# Nanobody variants against a Carnobacterium HMA domain-containing protein

A lysine stands out at this site, its charged side chain set between two phenylalanines on one β-strand. It belongs to the target, an HMA domain-containing protein from Carnobacterium. All structures and binding outcomes here are computed, and none has been checked by experiment.

Target sequence: MSKVLFQIEPLECAGCAQKIANQVNTLKGIDFVKVFPQLGKILISFDSKKLSLSKVEETILQTGHPIYSKITA

Starting nanobody: ELQLVESGGGLVQAGGSLTVSCAASGRTSSIRLMGWSRQAPGKERELVALIIDDEETFYADTVKGRFTISRDNAKNTLYLQMNSLKPEDTAMYYCAALIRDDPVIDYWGQGTQVTVSG

Structure prediction before any mutation:
Amino acid sequence: MSKVLFQIEPLECAGCAQKIANQVNTLKGIDFVKVFPQLGKILISFDSKKLSLSKVEETILQTGHPIYSKITA
Amino acid sequence: ELQLVESGGGLVQAGGSLTVSCAASGRTSSIRLMGWSRQAPGKERELVALIIDDEETFYADTVKGRFTISRDNAKNTLYLQMNSLKPEDTAMYYCAALIRDDPVIDYWGQGTQVTVSG
Repeated sequence: MSKVLFQIEPLECAGCAQKIANQVNTLKGIDFVKVFPQLGKILISFDSKKLSLSKVEETILQTGHPIYSKITA
Repeated sequence: ELQLVESGGGLVQAGGSLTVSCAASGRTSSIRLMGWSRQAPGKERELVALIIDDEETFYADTVKGRFTISRDNAKNTLYLQMNSLKPEDTAMYYCAALIRDDPVIDYWGQGTQVTVSG
């Protein structure tokens, strides 16, 4: 499993965080997604054999949140 | 239900060291990730460090080389060793944990105050 930590702008509401999590969870190959709304952090574990990092990034961008940075592991 | 209790905060002089702890209780067997954040007066909350699957670590640039995150799974306790402390590290330090089955989670403790003087 590959892991990535994204930075977006902080979120004021739990519904915004849940929308991001729901969209990411539609992707095949996601192990888990965790959103830290007050920090603007999104942690994602995924199977890189099934799902590319760029597709994960596109999915987050489609929720309307620019990605300011990422850290992969 | 998961509970997190921070401890170990206090007053320390610049250049000094301090270890803060976070005791987890309840549904601890589902924890995949633990971490620390901090909030100084008048500032936004900042992610300090994460440990994932007891192997992978992430640190904020402001603390790299000075802070070390670790976890003792036998005690369900998370540690943050803080060395070479600066007045800028003064903040309330919060522990967080992620449970594998909850896609949106914000379990934070009540915080422990760290004050660096000098």

Numbering runs sequentially along each chain, without an antibody scheme. Each trial is compared with the parent, the best design up to that point.

Trial 1. L50V, in CDR2, leaves predicted affinity about the same. The side chain loses one carbon and stays hydrophobic. Neither version has a reliable placement on the target, so there are no contacts to compare. Leu50 stays.

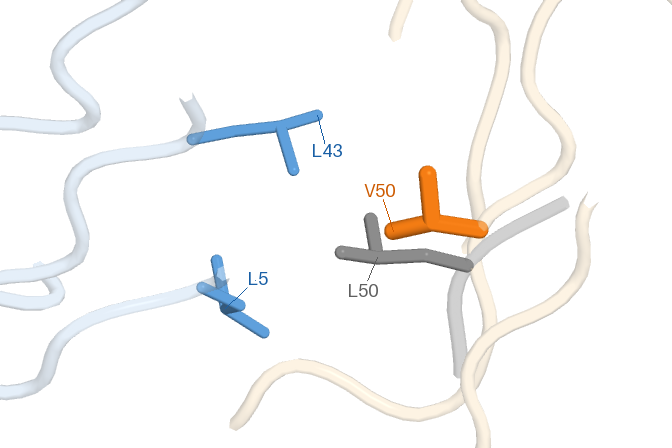
L50V beside target Leu5 and Leu43, with the old side chain gray, the new one orange and target residues blue. In every panel, a dashed line is a polar contact in that particular model; some don't hold up in repeat predictions, and the text doesn't count them.

Trial 2. R100E, in CDR3, also makes little predicted difference. The replacement reverses the charge, but the glutamate finds no consistent partner on the target. The starting design remains the parent.

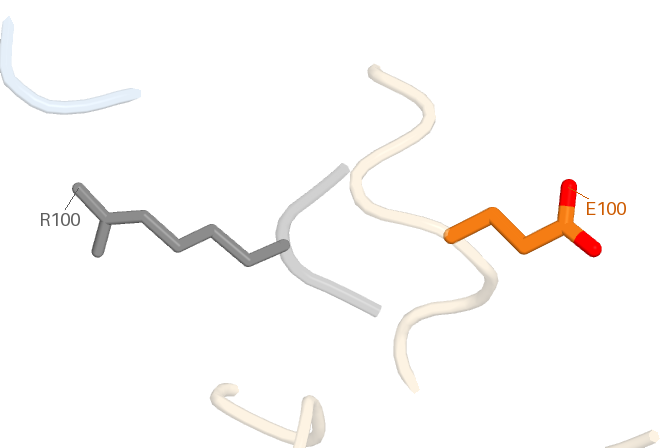
R100E, with the old binder laid onto the new pose and no target residue near enough to draw.

Trial 3. With R32N, in CDR1, the nanobody is predicted to bind more tightly. The parent has no dependable pose, whereas this variant can be placed with its smaller, neutral asparagine just brushing target Phe32 and Lys34. Such light contact does not explain the gain. Asn32 is carried forward.

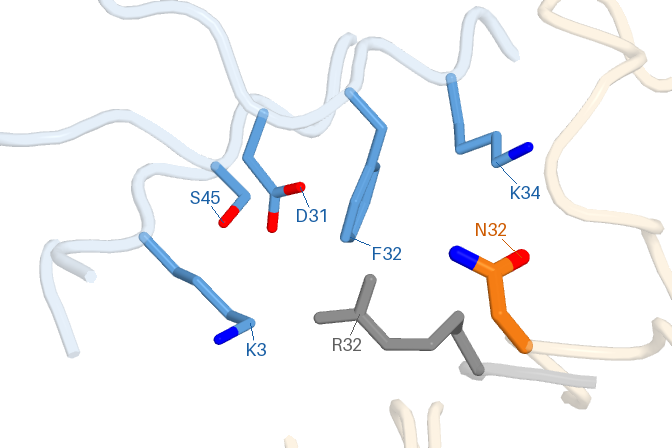
R32N with target Lys3, Asp31, Phe32, Lys34 and Ser45.

Trial 4. L98D, in CDR3, brings a large predicted gain. Leucine simply rests against target Lys34, while aspartate keeps that contact and adds a salt bridge. Pairing the lysine's positive charge is the likely benefit. Elsewhere, binder Leu33 now meets target Leu43 and binder Ile105 meets the lysine, although binder Arg100 loses its salt bridge to target Asp31. Asp98 joins the parent.

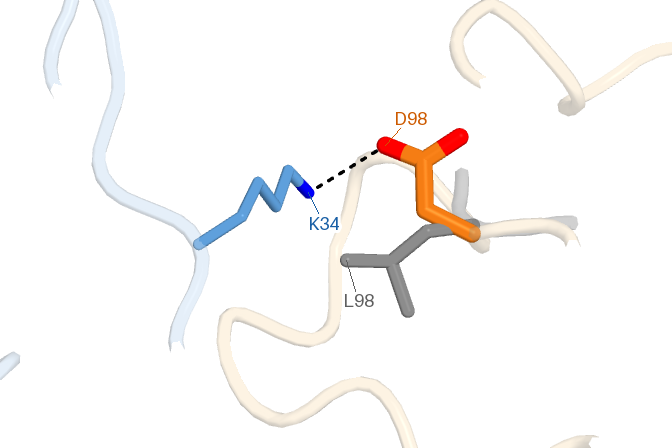
L98D beside target Lys34.

Trial 5. D98F sharply decreases predicted affinity. The ring lies against target Phe32 and Lys34 but cannot form a salt bridge, and binder Ser37, Asp102 and Val104 each lose a contact. New salt bridges, from binder Asp106 to target Lys34 and from binder Arg100 to target Asp31, do not compensate. This suggests that it matters where the lysine's partner sits. Asp98 is retained.

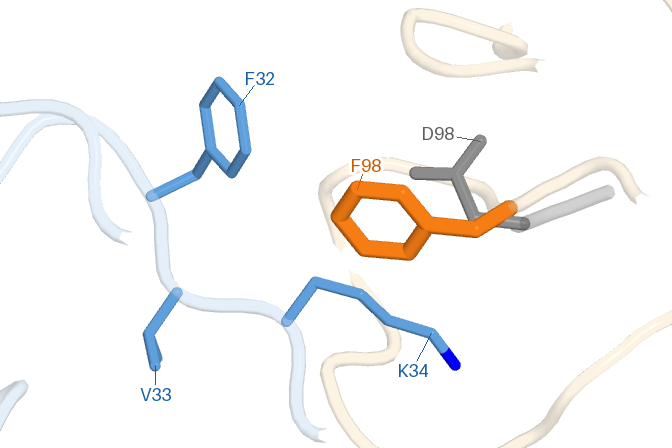
D98F with target Phe32, Val33 and Lys34.

Trial 6. E56Y in CDR2 and I105E in CDR3 together give a large predicted loss. Tyr56 still touches target Lys3 but lacks the glutamate's salt bridge. Ile105 lies against target Lys34 and Phe36 and makes a backbone-to-backbone hydrogen bond with target Val35; Glu105 trades all this for a backbone hydrogen bond to Lys34. A carboxylate may be poorly suited to that packing role, but the effects of the two replacements cannot be separated. Neither is kept.

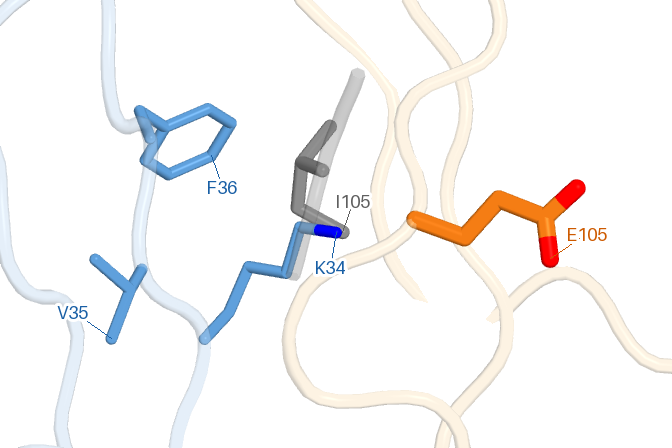
I105E with target Lys34, Val35 and Phe36.

Trial 7. Predicted affinity increases with L33V, in CDR1. Leucine contacts target Phe36 and Leu43, while valine keeps Leu43 and switches to the other flanking ring, Phe32. The shorter, branched side chain may fit this hydrophobic face of the sheet more comfortably. Val33 is carried forward.

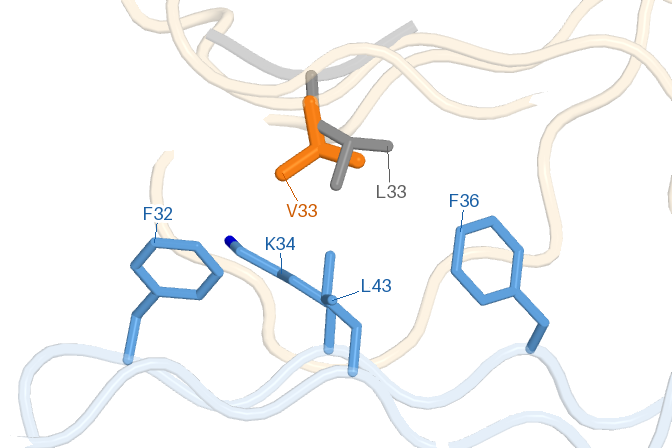
L33V among target Phe32, Lys34, Phe36 and Leu43.

Trial 8. N32R and E56T together yield a predicted gain. Where Asn32 only grazes target Phe32, arginine lies against the ring and forms a salt bridge with target Asp31. Thr56 keeps contact with target Lys3 but gives up the salt bridge, and binder Pro103 gains a contact with target Gln18. Neither replacement can be credited alone. Since asparagine outranks arginine in trial 3, the value of Arg32 may depend on the surrounding interface. Both replacements enter the parent.

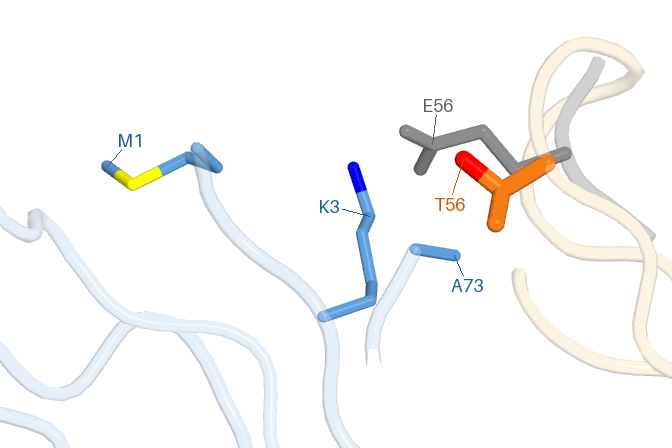
E56T with target Met1, Lys3 and Ala73.

Trial 9. The R32L variant is predicted to bind much more weakly. Leucine touches target Phe32 and Lys34 but has no charge to offer target Asp31. Binder Val33, Pro103 and Val104 also lose contacts. In this parent, arginine's salt bridge probably helps hold CDR1 in place, and Arg32 stays.

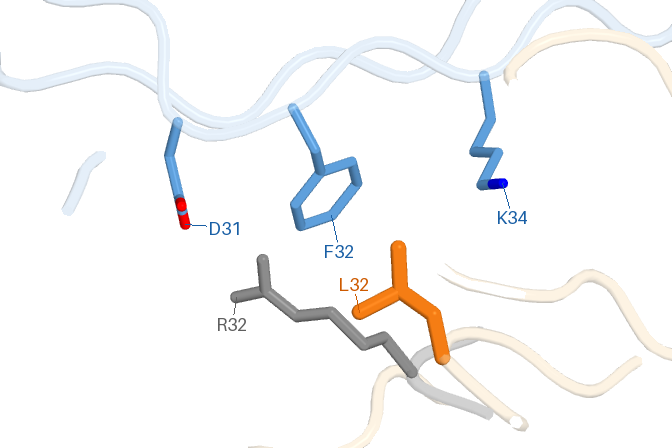
R32L with target Asp31, Phe32 and Lys34.

Trial 10. D98N produces a predicted loss. Asparagine is nearly the same shape as aspartate and still rests on target Lys34, but the salt bridge disappears. With no other contact changing, this is the clearest indication that the negative charge itself matters. The parent keeps Asp98.

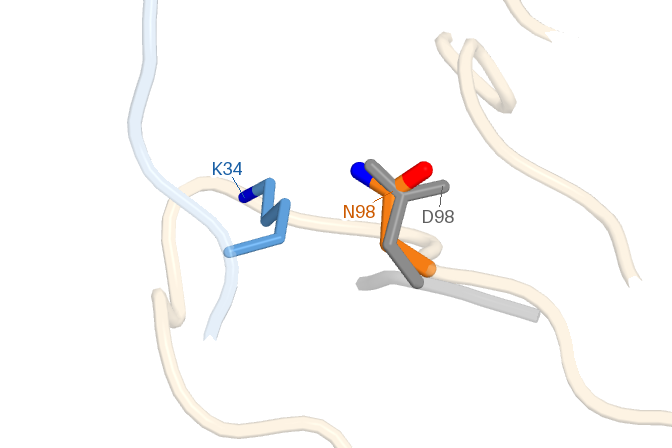
D98N beside target Lys34.

Trial 11. Predicted affinity holds roughly steady with D106V, in CDR3. The residue's contact shifts from target Pro37 to Phe36, and binder Ile105 gains a backbone hydrogen bond to target Lys34. Meanwhile, binder Arg32 loses its salt bridge, and binder Pro103 and Val104 each lose a contact. These changes may offset one another. The replacement is not adopted.

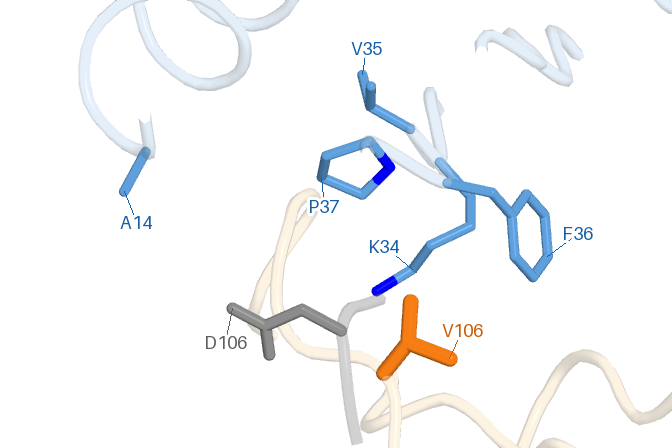
D106V with target Ala14, Lys34, Val35, Phe36 and Pro37.

Trial 12. The I105V variant is predicted to bind about as well as the parent. Valine preserves the packing against target Lys34 and Phe36 and the backbone pairing with target Val35, though binder Pro103 slips away from target Gln18. Either branched hydrophobic residue seems able to do the job. Ile105 remains.

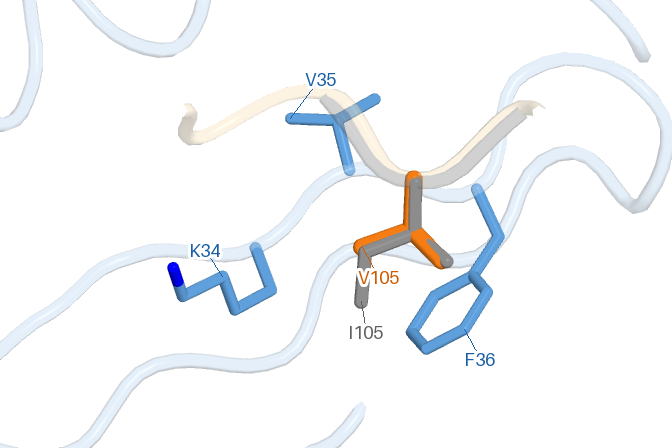
I105V with target Lys34, Val35 and Phe36.

Trial 13. F58E, in CDR2, decreases predicted affinity. Phenylalanine covers a broad patch formed by target Lys3, Val4, Leu5, Leu43, Ile71 and Ala73, whereas glutamate only skims the last two. A flexible, charged side chain is probably a poor substitute for a ring on this mostly nonpolar surface, even with a lysine nearby. Phe58 is retained.

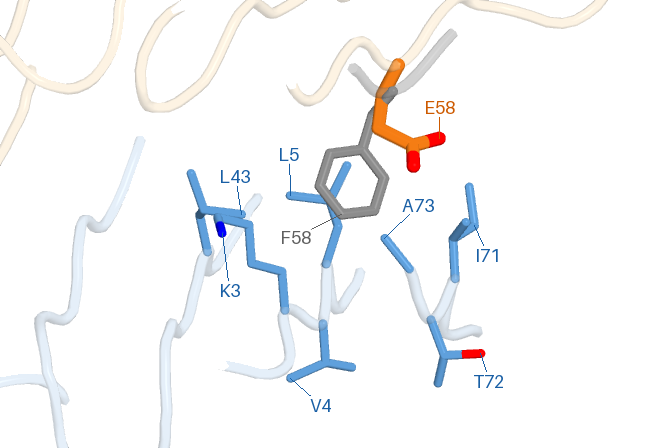
F58E with target Lys3, Val4, Leu5, Leu43, Ile71, Thr72 and Ala73.

Trial 14. D98Q gives a large predicted loss. Glutamine touches target Lys34 without a salt bridge, as do leucine, phenylalanine and asparagine here, which again points to charge. The contacts do not clearly explain why it costs more than asparagine. Asp98 stays.

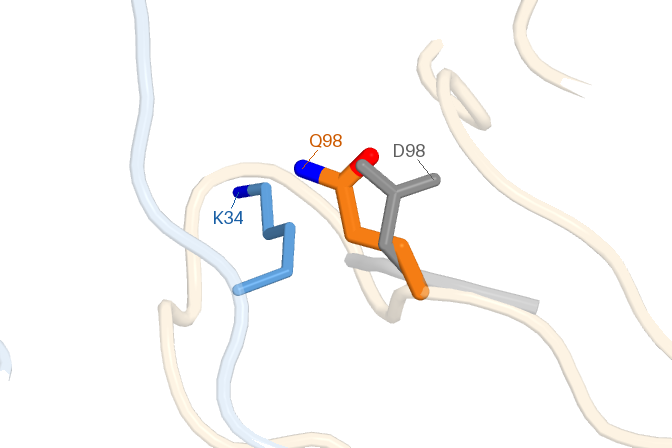
D98Q beside target Lys34.

Trial 15. With V33E, predicted affinity decreases steeply. Glutamate keeps contact with target Phe32 but leaves Leu43 for Lys34, with which it forms no salt bridge. Binder Pro103 loses target Gln18 and Val33, and a new hydrogen bond from binder Arg45 to target Gln38 does not make up the difference. The likely problem is a charge placed where hydrophobic packing is needed. The parent is unchanged.

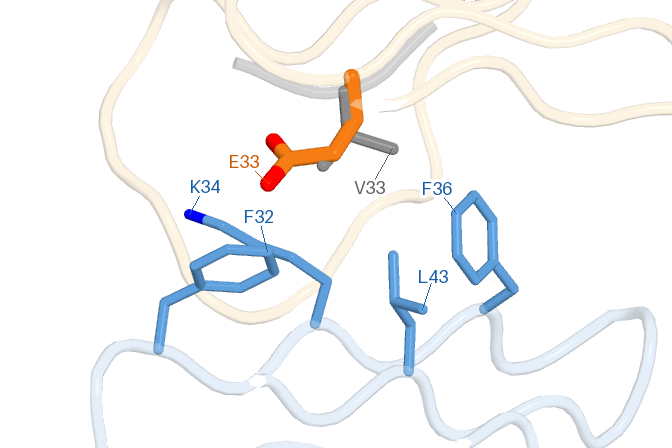
V33E among target Phe32, Lys34, Phe36 and Leu43.

Trial 16. V104R, in CDR3, has no appreciable effect on predicted affinity. Valine touches target Ala17, Gln18 and Pro37, while arginine keeps only Ala17, and binder Pro103 loses target Val33. The tolerance suggests that these helix contacts contribute little. Val104 stays.

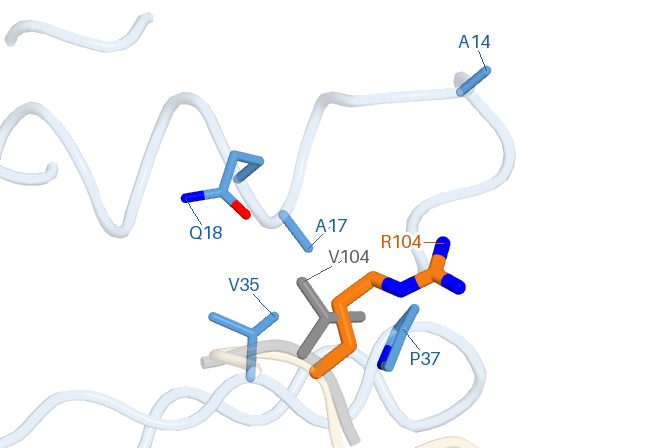
V104R with target Ala14, Ala17, Gln18, Val35 and Pro37.

Trial 17. The V33S variant is predicted to bind far more weakly. Serine gives up valine's contacts with target Phe32 and Leu43 and scarcely reaches Phe36. Its neighbours shift too: binder Arg32 loses its salt bridge, binder Ile52 leaves target Phe32, and binder Leu50 moves from target Leu5 to Leu43. New backbone hydrogen bonds from CDR3 to target Lys34 do not compensate. Serine seems too small and polar for this spot, so the binder keeps Val33.

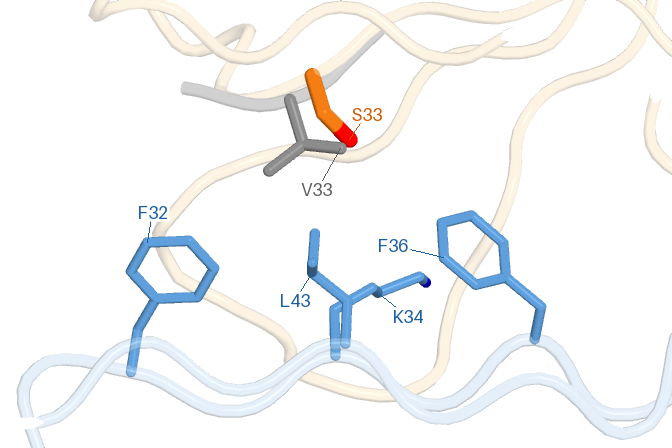
V33S among target Phe32, Lys34, Phe36 and Leu43.

The best design overall comes from trial 8. It differs from the start by L33V, E56T and L98D, with position 32 back at arginine. Its interface is modelled with confidence, and it is predicted to bind far more tightly than the start.

Final nanobody: ELQLVESGGGLVQAGGSLTVSCAASGRTSSIRVMGWSRQAPGKERELVALIIDDETTFYADTVKGRFTISRDNAKNTLYLQMNSLKPEDTAMYYCAADIRDDPVIDYWGQGTQVTVSG

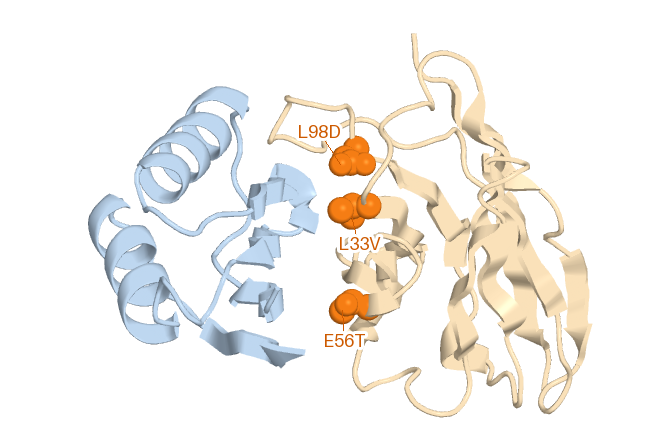
The final complex, with the target pale blue, the binder pale orange and the side chains that differ from the start as orange spheres.

The predictions favor a binder that pairs the charge of target Lys34 and covers the hydrophobic sheet around it. Aspartate at binder position 98 supplies the charge and outranks every neutral residue tried there. For the sheet, they favor a compact hydrophobic valine at 33, against target Phe32 and Leu43, and phenylalanine at 58, over the patch around target Leu5. Isoleucine or valine suits position 105, where the CDR3 backbone pairs with target Val35. In the final setting, arginine at 32 reaches target Asp31 and is strongly preferred to leucine.

Binder framework residues Ser37, Arg45, Leu47 and Trp108 gather around target Leu39, though no trial tests them, and binder positions 104 and 106 tolerate the replacements tried. The changes the predictions disfavor are removing the charge at 98, putting a small polar or acidic side chain at 33, and exchanging the ring at 58 for an acid.